# Nanobody edits at the interface with a bacterial transcriptional repressor

The target is a bacterial transcriptional repressor.

Target sequence: MNRTHEAQWILDILTDRGQKITTPRQAMAQIIATRTGVFSPNEIIEDATGMDRVTVYRILDLFELLDIIHPVLTHHGEKHYEVHGTAHHHHIVCTGCEKTSCIDCTEKRKKAKGFTQLHHSVVFTGLCEHCSRI

Starting nanobody, numbered sequentially along the chain: QVQLVESGGGLVQAGASLRLSCAASGSISVSRAFYMGWYRQAPGKQRELVAAIFISRGVINYADSVKGRFTISRDRAKNMVYLQMNSLKPEDTAVYYCNFDVLVNGRVIESWGQGTQVTVSS

Structure prediction before any mutation:
Amino acid sequence: MNRTHEAQWILDILTDRGQKITTPRQAMAQIIATRTGVFSPNEIIEDATGMDRVTVYRILDLFELLDIIHPVLTHHGEKHYEVHGTAHHHHIVCTGCEKTSCIDCTEKRKKAKGFTQLHHSVVFTGLCEHCSRI
Amino acid sequence: QVQLVESGGGLVQAGASLRLSCAASGSISVSRAFYMGWYRQAPGKQRELVAAIFISRGVINYADSVKGRFTISRDRAKNMVYLQMNSLKPEDTAVYYCNFDVLVNGRVIESWGQGTQVTVSS
Repeated sequence: MNRTHEAQWILDILTDRGQKITTPRQAMAQIIATRTGVFSPNEIIEDATGMDRVTVYRILDLFELLDIIHPVLTHHGEKHYEVHGTAHHHHIVCTGCEKTSCIDCTEKRKKAKGFTQLHHSVVFTGLCEHCSRI
Repeated sequence: QVQLVESGGGLVQAGASLRLSCAASGSISVSRAFYMGWYRQAPGKQRELVAAIFISRGVINYADSVKGRFTISRDRAKNMVYLQMNSLKPEDTAVYYCNFDVLVNGRVIESWGQGTQVTVSS
């Protein structure tokens, strides 16, 4: 399995922005590149076996600063993210199991005076079919 | 180019206190850092995290072995980061390094100091 190809766009951003391609950064790029929808640091830590929490948080902060990911909500004191550079879409989060899904965005982005790199994010909450059946 | 310089190390007896300082110089300001950490390396061991500040998250993290004894802090006016080390133990003997992540002109710069020796005798 060659997961490096799927992460190459992240590695290219790191290189273009003068960042070193360290082993932890490459591992994080591979984990994040395949994510669709909203994710939390704890989910990343679970996937990044052998990488300590502080290293994961430092790289998430790096990726946020480089606009590779962006925060979409804060839940239980933790930022939740999505991968930047996909088609505009909104998110649904299950309040029972925290399962996430995407909904297409049909709204136009508006400019704001004195700002660049504008983003918007809409998160719906509800119960998925599984959690609704209790 | 960022230079970090640690100071305040030395030889002390078990139970004593020390305060380590990390001075940032050049174009780097403590107020522009989004990560500030202290690490240590004992002879023959790997470098390990001691304490860290994550600015955007508002979180301070400590290694289990130093919780309740060590305190990380910063002084933005003096461009300094500190590690207050109380109730020192022989196991705390190591070279201590400070480490910053700073955003400068859209680039993230990681910097390390050269280290300061802390030796705790029993």

All structures and effects on binding are computed estimates, untested by experiment.

## CDR1 and CDR2 along the target helix

Following Y35T and S56E, the target is predicted to be bound far worse than by the starting nanobody, which serves as the first template. In the template, binder Tyr35 in CDR1 rests against target Val54 and Arg58, while binder Ser56 in CDR2 just grazes target Asp61 and Lys79. The mutant has no reliable placement on the target. Threonine may be too small to replace the ring, and glutamate may be repelled by Asp61, but the pair does not separate these possibilities. Neither edit is kept.

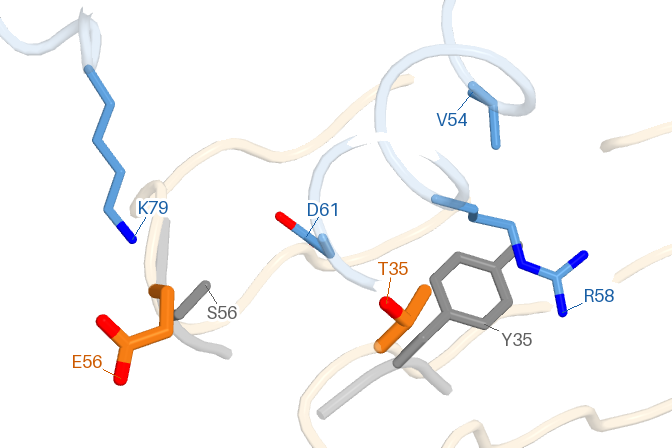
Y35T and S56E with target Val54, Arg58, Asp61 and Lys79, showing old side chains in gray, new ones in orange and target residues in blue. Only one of the repeated predictions is pictured each time, with dashes for its possible hydrogen bonds; the text goes by what most predictions agree on, which may be fewer bonds.

With V59I applied, predicted binding is enhanced. Binder Val59 in CDR2 makes no lasting contact with the target, whereas Ile59 lies against target Tyr57. Isoleucine keeps the branched, nonpolar character of valine and adds a carbon, which probably gives it the reach to cover part of the tyrosine ring. This mutant becomes the template.

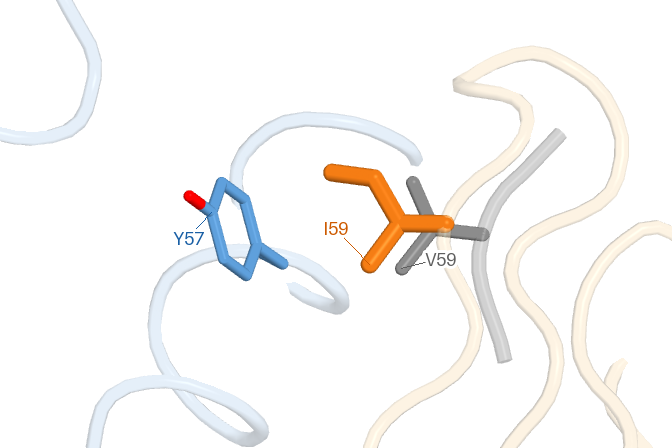
V59I with target Tyr57.

## CDR3 near target Arg17

Introducing L103Y produces no appreciable shift in modeled binding. Binder Leu103 only brushes target Leu65, while Tyr103 sits against that residue and also hydrogen bonds to target Arg17. The added contacts bring no evident benefit, so they do not explain the result. The template keeps leucine.

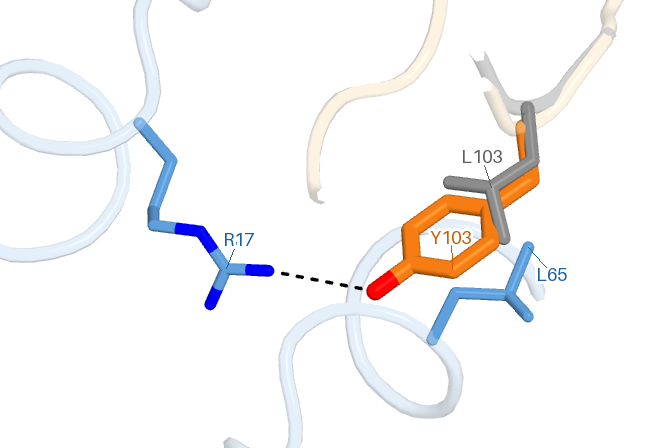
L103Y with target Arg17 and Leu65.

After R107K, predicted affinity holds. In the template, binder Arg107 makes only glancing contact with target Arg17, Gly18 and Gln19, and in the mutant Lys107 settles against Gly18. Both side chains are long, flexible and positive, and such a loosely engaged position probably has little means of distinguishing them. The edit is not retained.

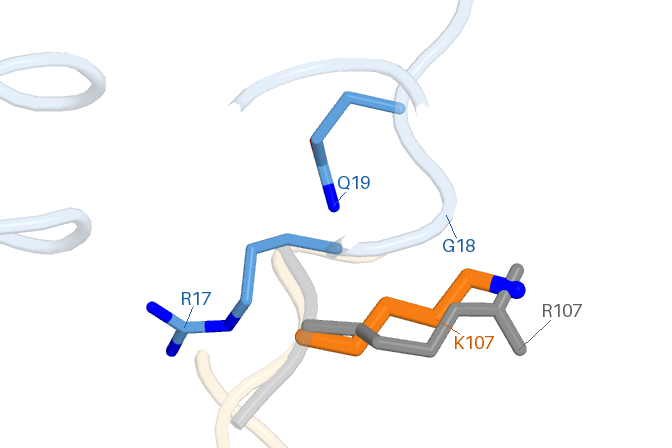
R107K with target Arg17, Gly18 and Gln19.

## CDR1 and other residues around target Arg58 and Asp61

Following Y35W and S56G, the target is expected to be bound far more weakly than by the template. The mutant cannot be positioned with confidence, so nothing is known to replace the contacts of binder Tyr35 with target Val54 and Arg58, or the faint ones of binder Ser56 with target Asp61 and Lys79. Tryptophan is aromatic but may be too bulky here, and glycine may loosen CDR2. Either could be responsible, and both are dropped.

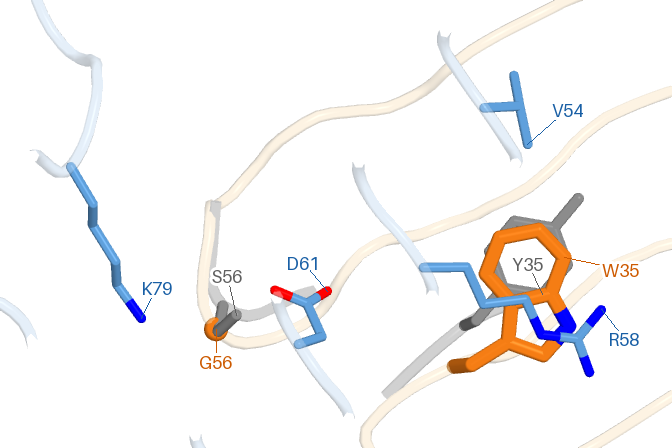
Y35W and S56G with target Val54, Arg58, Asp61 and Lys79.

With Y35I applied alone, computed binding is greatly reduced, and again no dependable complex emerges. This mutant shows that replacing binder Tyr35 can be enough to cause the loss, even with binder Ser56 intact. Hydrophobicity alone seems insufficient against target Val54 and Arg58. A need for a flat ring of about tyrosine's size would fit the threonine, tryptophan and isoleucine mutants alike, although a role for the hydroxyl is not excluded. Tyr35 stays.

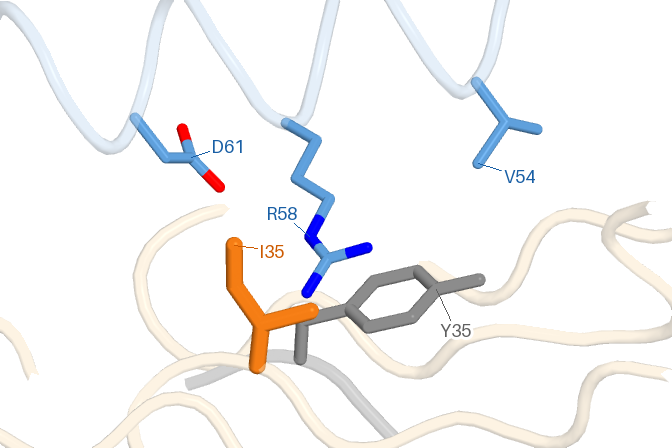
Y35I with target Val54, Arg58 and Asp61.

Introducing F34V and N99F brings a steep decline in predicted binding. In the template, binder Phe34 lies across target Asp61 and Leu65, and binder Asn99 in CDR3 hydrogen bonds to target Arg58. How the mutant would sit on the target is unresolved. Valine offers less surface than the ring it replaces, and phenylalanine at position 99 puts bulk where a hydrogen bond acceptor was. The loss cannot be assigned to either edit, and the template is unchanged.

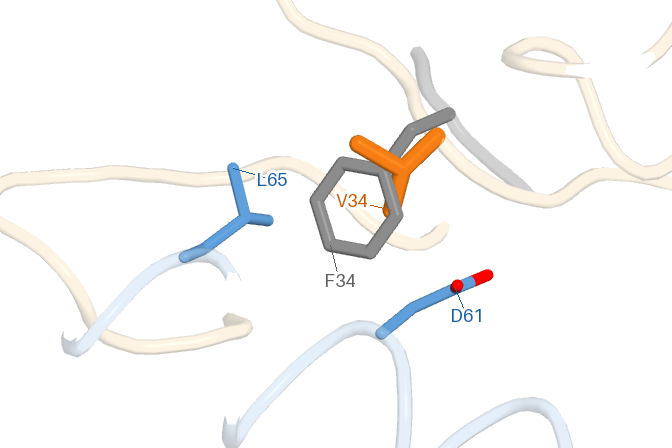
F34V with target Asp61 and Leu65, the mutant being laid onto the template's pose.

As a result of S31R and R57S, modeled affinity decreases sharply, leaving no trustworthy binding arrangement. Binder Ser31 has no persistent target contact in the template. Binder Arg57, by contrast, lies along target Tyr57, forms a salt bridge with target Asp61 and hydrogen bonds to target Tyr81. A short, neutral serine could hardly do all this, which makes R57S the likelier cause, though a contribution from S31R remains possible. Both edits are discarded.

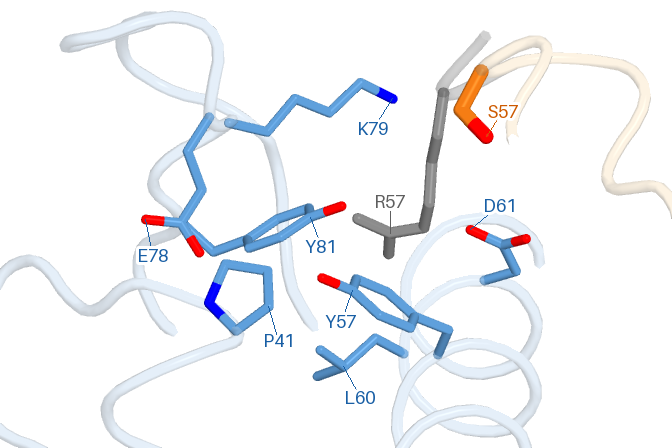
R57S with the surrounding target residues, including Tyr57, Asp61 and Tyr81.

Following F34K, the target is predicted to be bound worse than by the template. The ring of binder Phe34 covers target Asp61 and Leu65, but Lys34 finds no stable partner, despite the negative charge on Asp61. This patch of helix appears to reward a broad ring more than a flexible, well-hydrated cation. Binder Arg107 gains a contact with target Arg17, which does not make up the difference, and the edit is set aside.

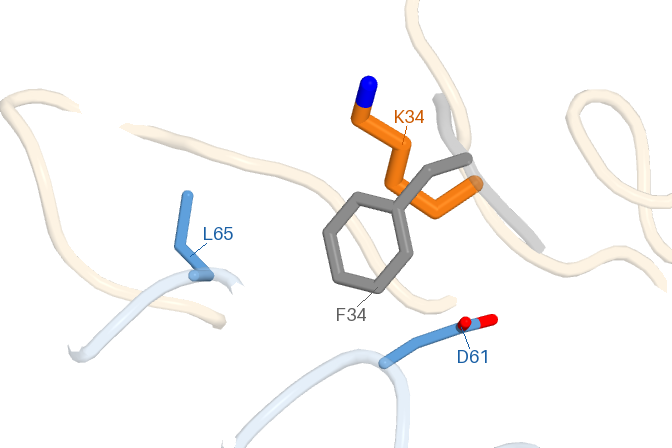
F34K with target Asp61 and Leu65.

## CDR2 and CDR3 from target Arg53 to Leu65

With I55P and L103Q applied, binding is expected to be enhanced. Neither isoleucine nor proline at binder position 55 engages the target steadily, and binder Gln103 skims target Leu65 just as leucine does, so the contacts do not account for the gain. Proline might stiffen CDR2 in a useful shape, or glutamine might better suit a partly exposed site, but neither edit is tested alone. Both pass into the new template.

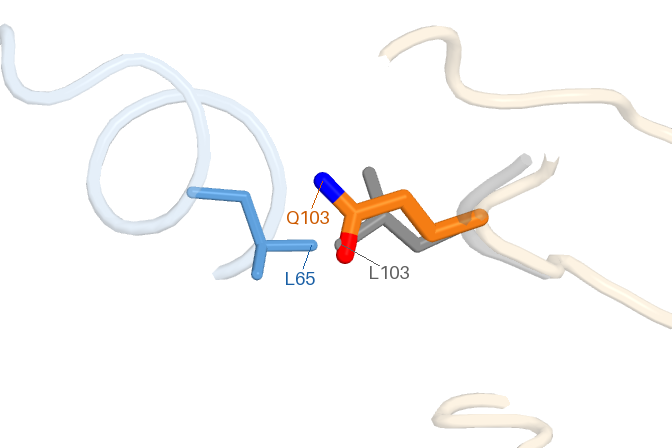
L103Q with target Leu65.

Introducing F54D gives a large decline in computed binding. Binder Phe54 nestles against target Val54, Tyr57 and Arg58. Aspartate removes that nonpolar surface and places a negative charge near target Asp61, so lost packing and repulsion probably act together. The effects also spread: binder Leu49 loses target Val54, and binder Arg57 loses its hydrogen bond to target Tyr81. New contacts from binder Ile59, Asn61 and Gln103 to target Val54, Asp52 and Leu65, respectively, do not compensate. The template keeps Phe54.

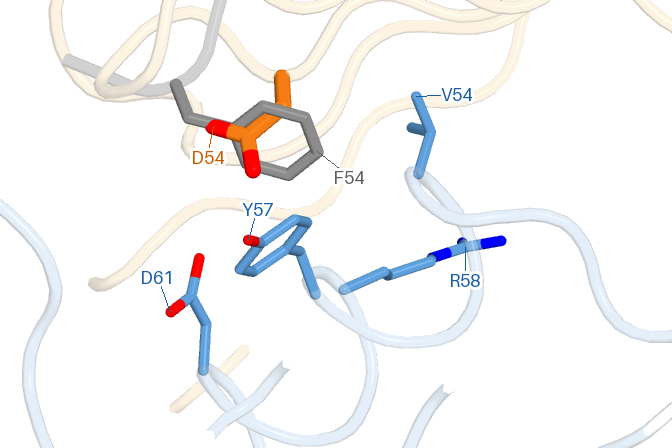
F54D with target Val54, Tyr57, Arg58 and Asp61.

As a result of N61D and D101M, predicted affinity decreases. At binder position 61, aspartate preserves the asparagine's contact with target Val54 and adds a salt bridge to target Arg53. At binder position 101, methionine gives up the salt bridge to target Arg58 and only grazes that residue and target Arg25. The hydrogen bond from binder Asn99 to Arg58 also disappears, while binder Gln103 comes to rest on target Leu65. The polar network around Arg58 seems to be worth more than the new salt bridge, although the separate effects of the edits are unknown. Neither is carried forward.

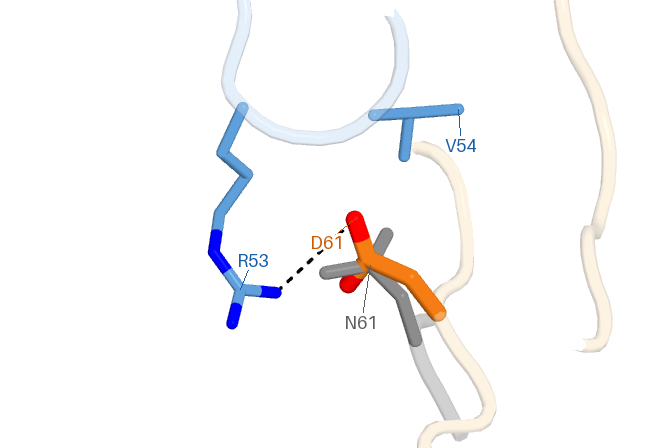
N61D with target Arg53 and Val54.

## The flanks around target Leu65, Arg17 and Tyr57

Following F34Y, the target is predicted to be bound better than by the template. Binder Tyr34 lies over target Asp61 and Leu65 as phenylalanine does, preserving the ring that the valine and lysine mutants lack. Its hydroxyl may suit the partly polar surroundings, but no new hydrogen bond is seen, and the contacts leave the improvement unexplained. This mutant becomes the template.

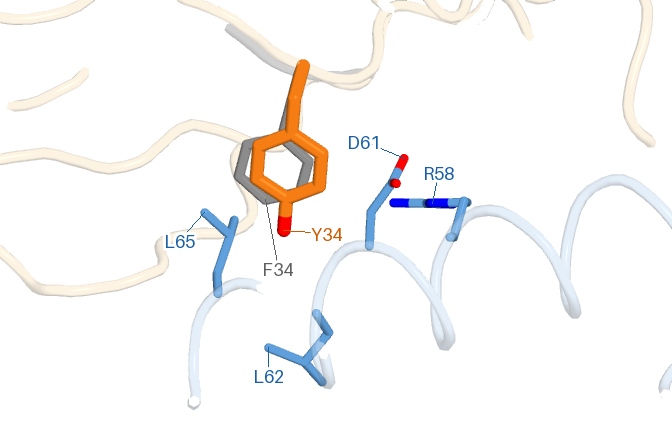
F34Y with target Arg58, Asp61, Leu62 and Leu65.

With R107E applied, modeled binding is maintained. Binder Arg107 has no sustained target contact in this template, and Glu107 only just reaches target Arg17, without forming a salt bridge. Since both lysine and a full charge reversal make little difference, this side chain probably contributes little. The template keeps arginine.

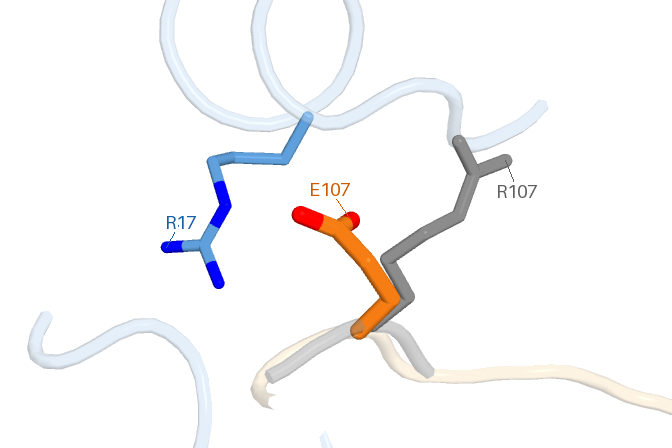
R107E with target Arg17.

Introducing V104I yields essentially no shift in expected binding. Neither valine nor isoleucine at this CDR3 position stays in contact with the target. The same exchange helps at binder position 59, presumably because the extra carbon there has a target surface within reach. The edit is not adopted.

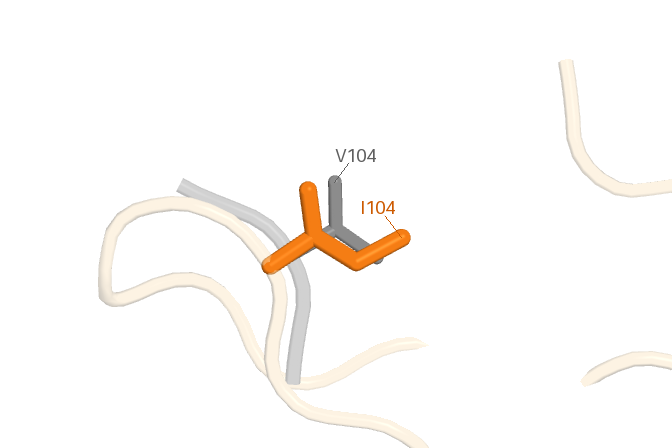
V104I, with no target residue close enough to be drawn.

After I59F, computed affinity holds. Binder Phe59 rests on target Tyr57, as Ile59 does. Taken with the valine result, this suggests that reaching the tyrosine is what matters and that further bulk or aromaticity adds little. Isoleucine remains in the template.

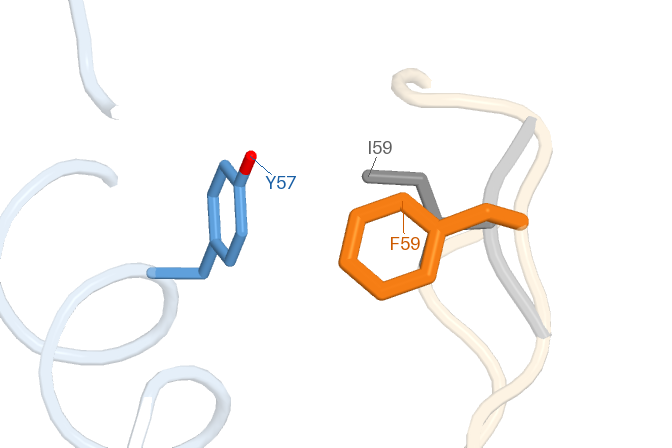
I59F with target Tyr57.

## The whole interface

The best design carries F34Y, I55P, V59I and L103Q. It is predicted to bind far better than the starting nanobody, and its interface is modeled with confidence.

Final sequence: QVQLVESGGGLVQAGASLRLSCAASGSISVSRAYYMGWYRQAPGKQRELVAAIFPSRGIINYADSVKGRFTISRDRAKNMVYLQMNSLKPEDTAVYYCNFDVQVNGRVIESWGQGTQVTVSS

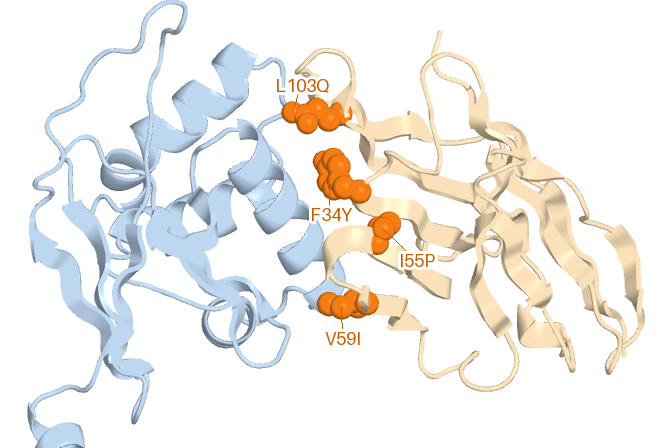
The final complex, with the target in pale blue, the binder in pale orange and the side chains that differ from the start as orange spheres.

The predictions favor a binder that lays aromatic rings along the target helix from Val54 to Leu65. Binder Tyr35 and Phe54 cover target Val54 and Arg58, and a ring at binder position 34, preferably tyrosine, covers target Asp61 and Leu65. Binder position 59 does best with a nonpolar side chain long enough to reach target Tyr57, either isoleucine or phenylalanine.

They also favor matching partners for the helix's charges. Target Arg58 receives salt bridges from binder Asp101 and Glu110 and hydrogen bonds with binder Tyr39 and Asn99, while target Asp61 pairs with binder Arg57. Support for keeping binder Arg57, Asn99 and Asp101 comes from their contacts and from double mutants only. Binder Leu49 against target Val54, and the backbone hydrogen bonds from binder Gly106 and Val108 to target Arg17 and Gln19, round out the modeled interface but are not probed by edits. Binder Pro55 and Gln103 are favored as a pair, whereas positions 104 and 107 tolerate the changes tried.

The predictions argue against replacing the interface rings with small, aliphatic or charged side chains, placing an acid beside target Asp61, or removing polar partners from target Arg58.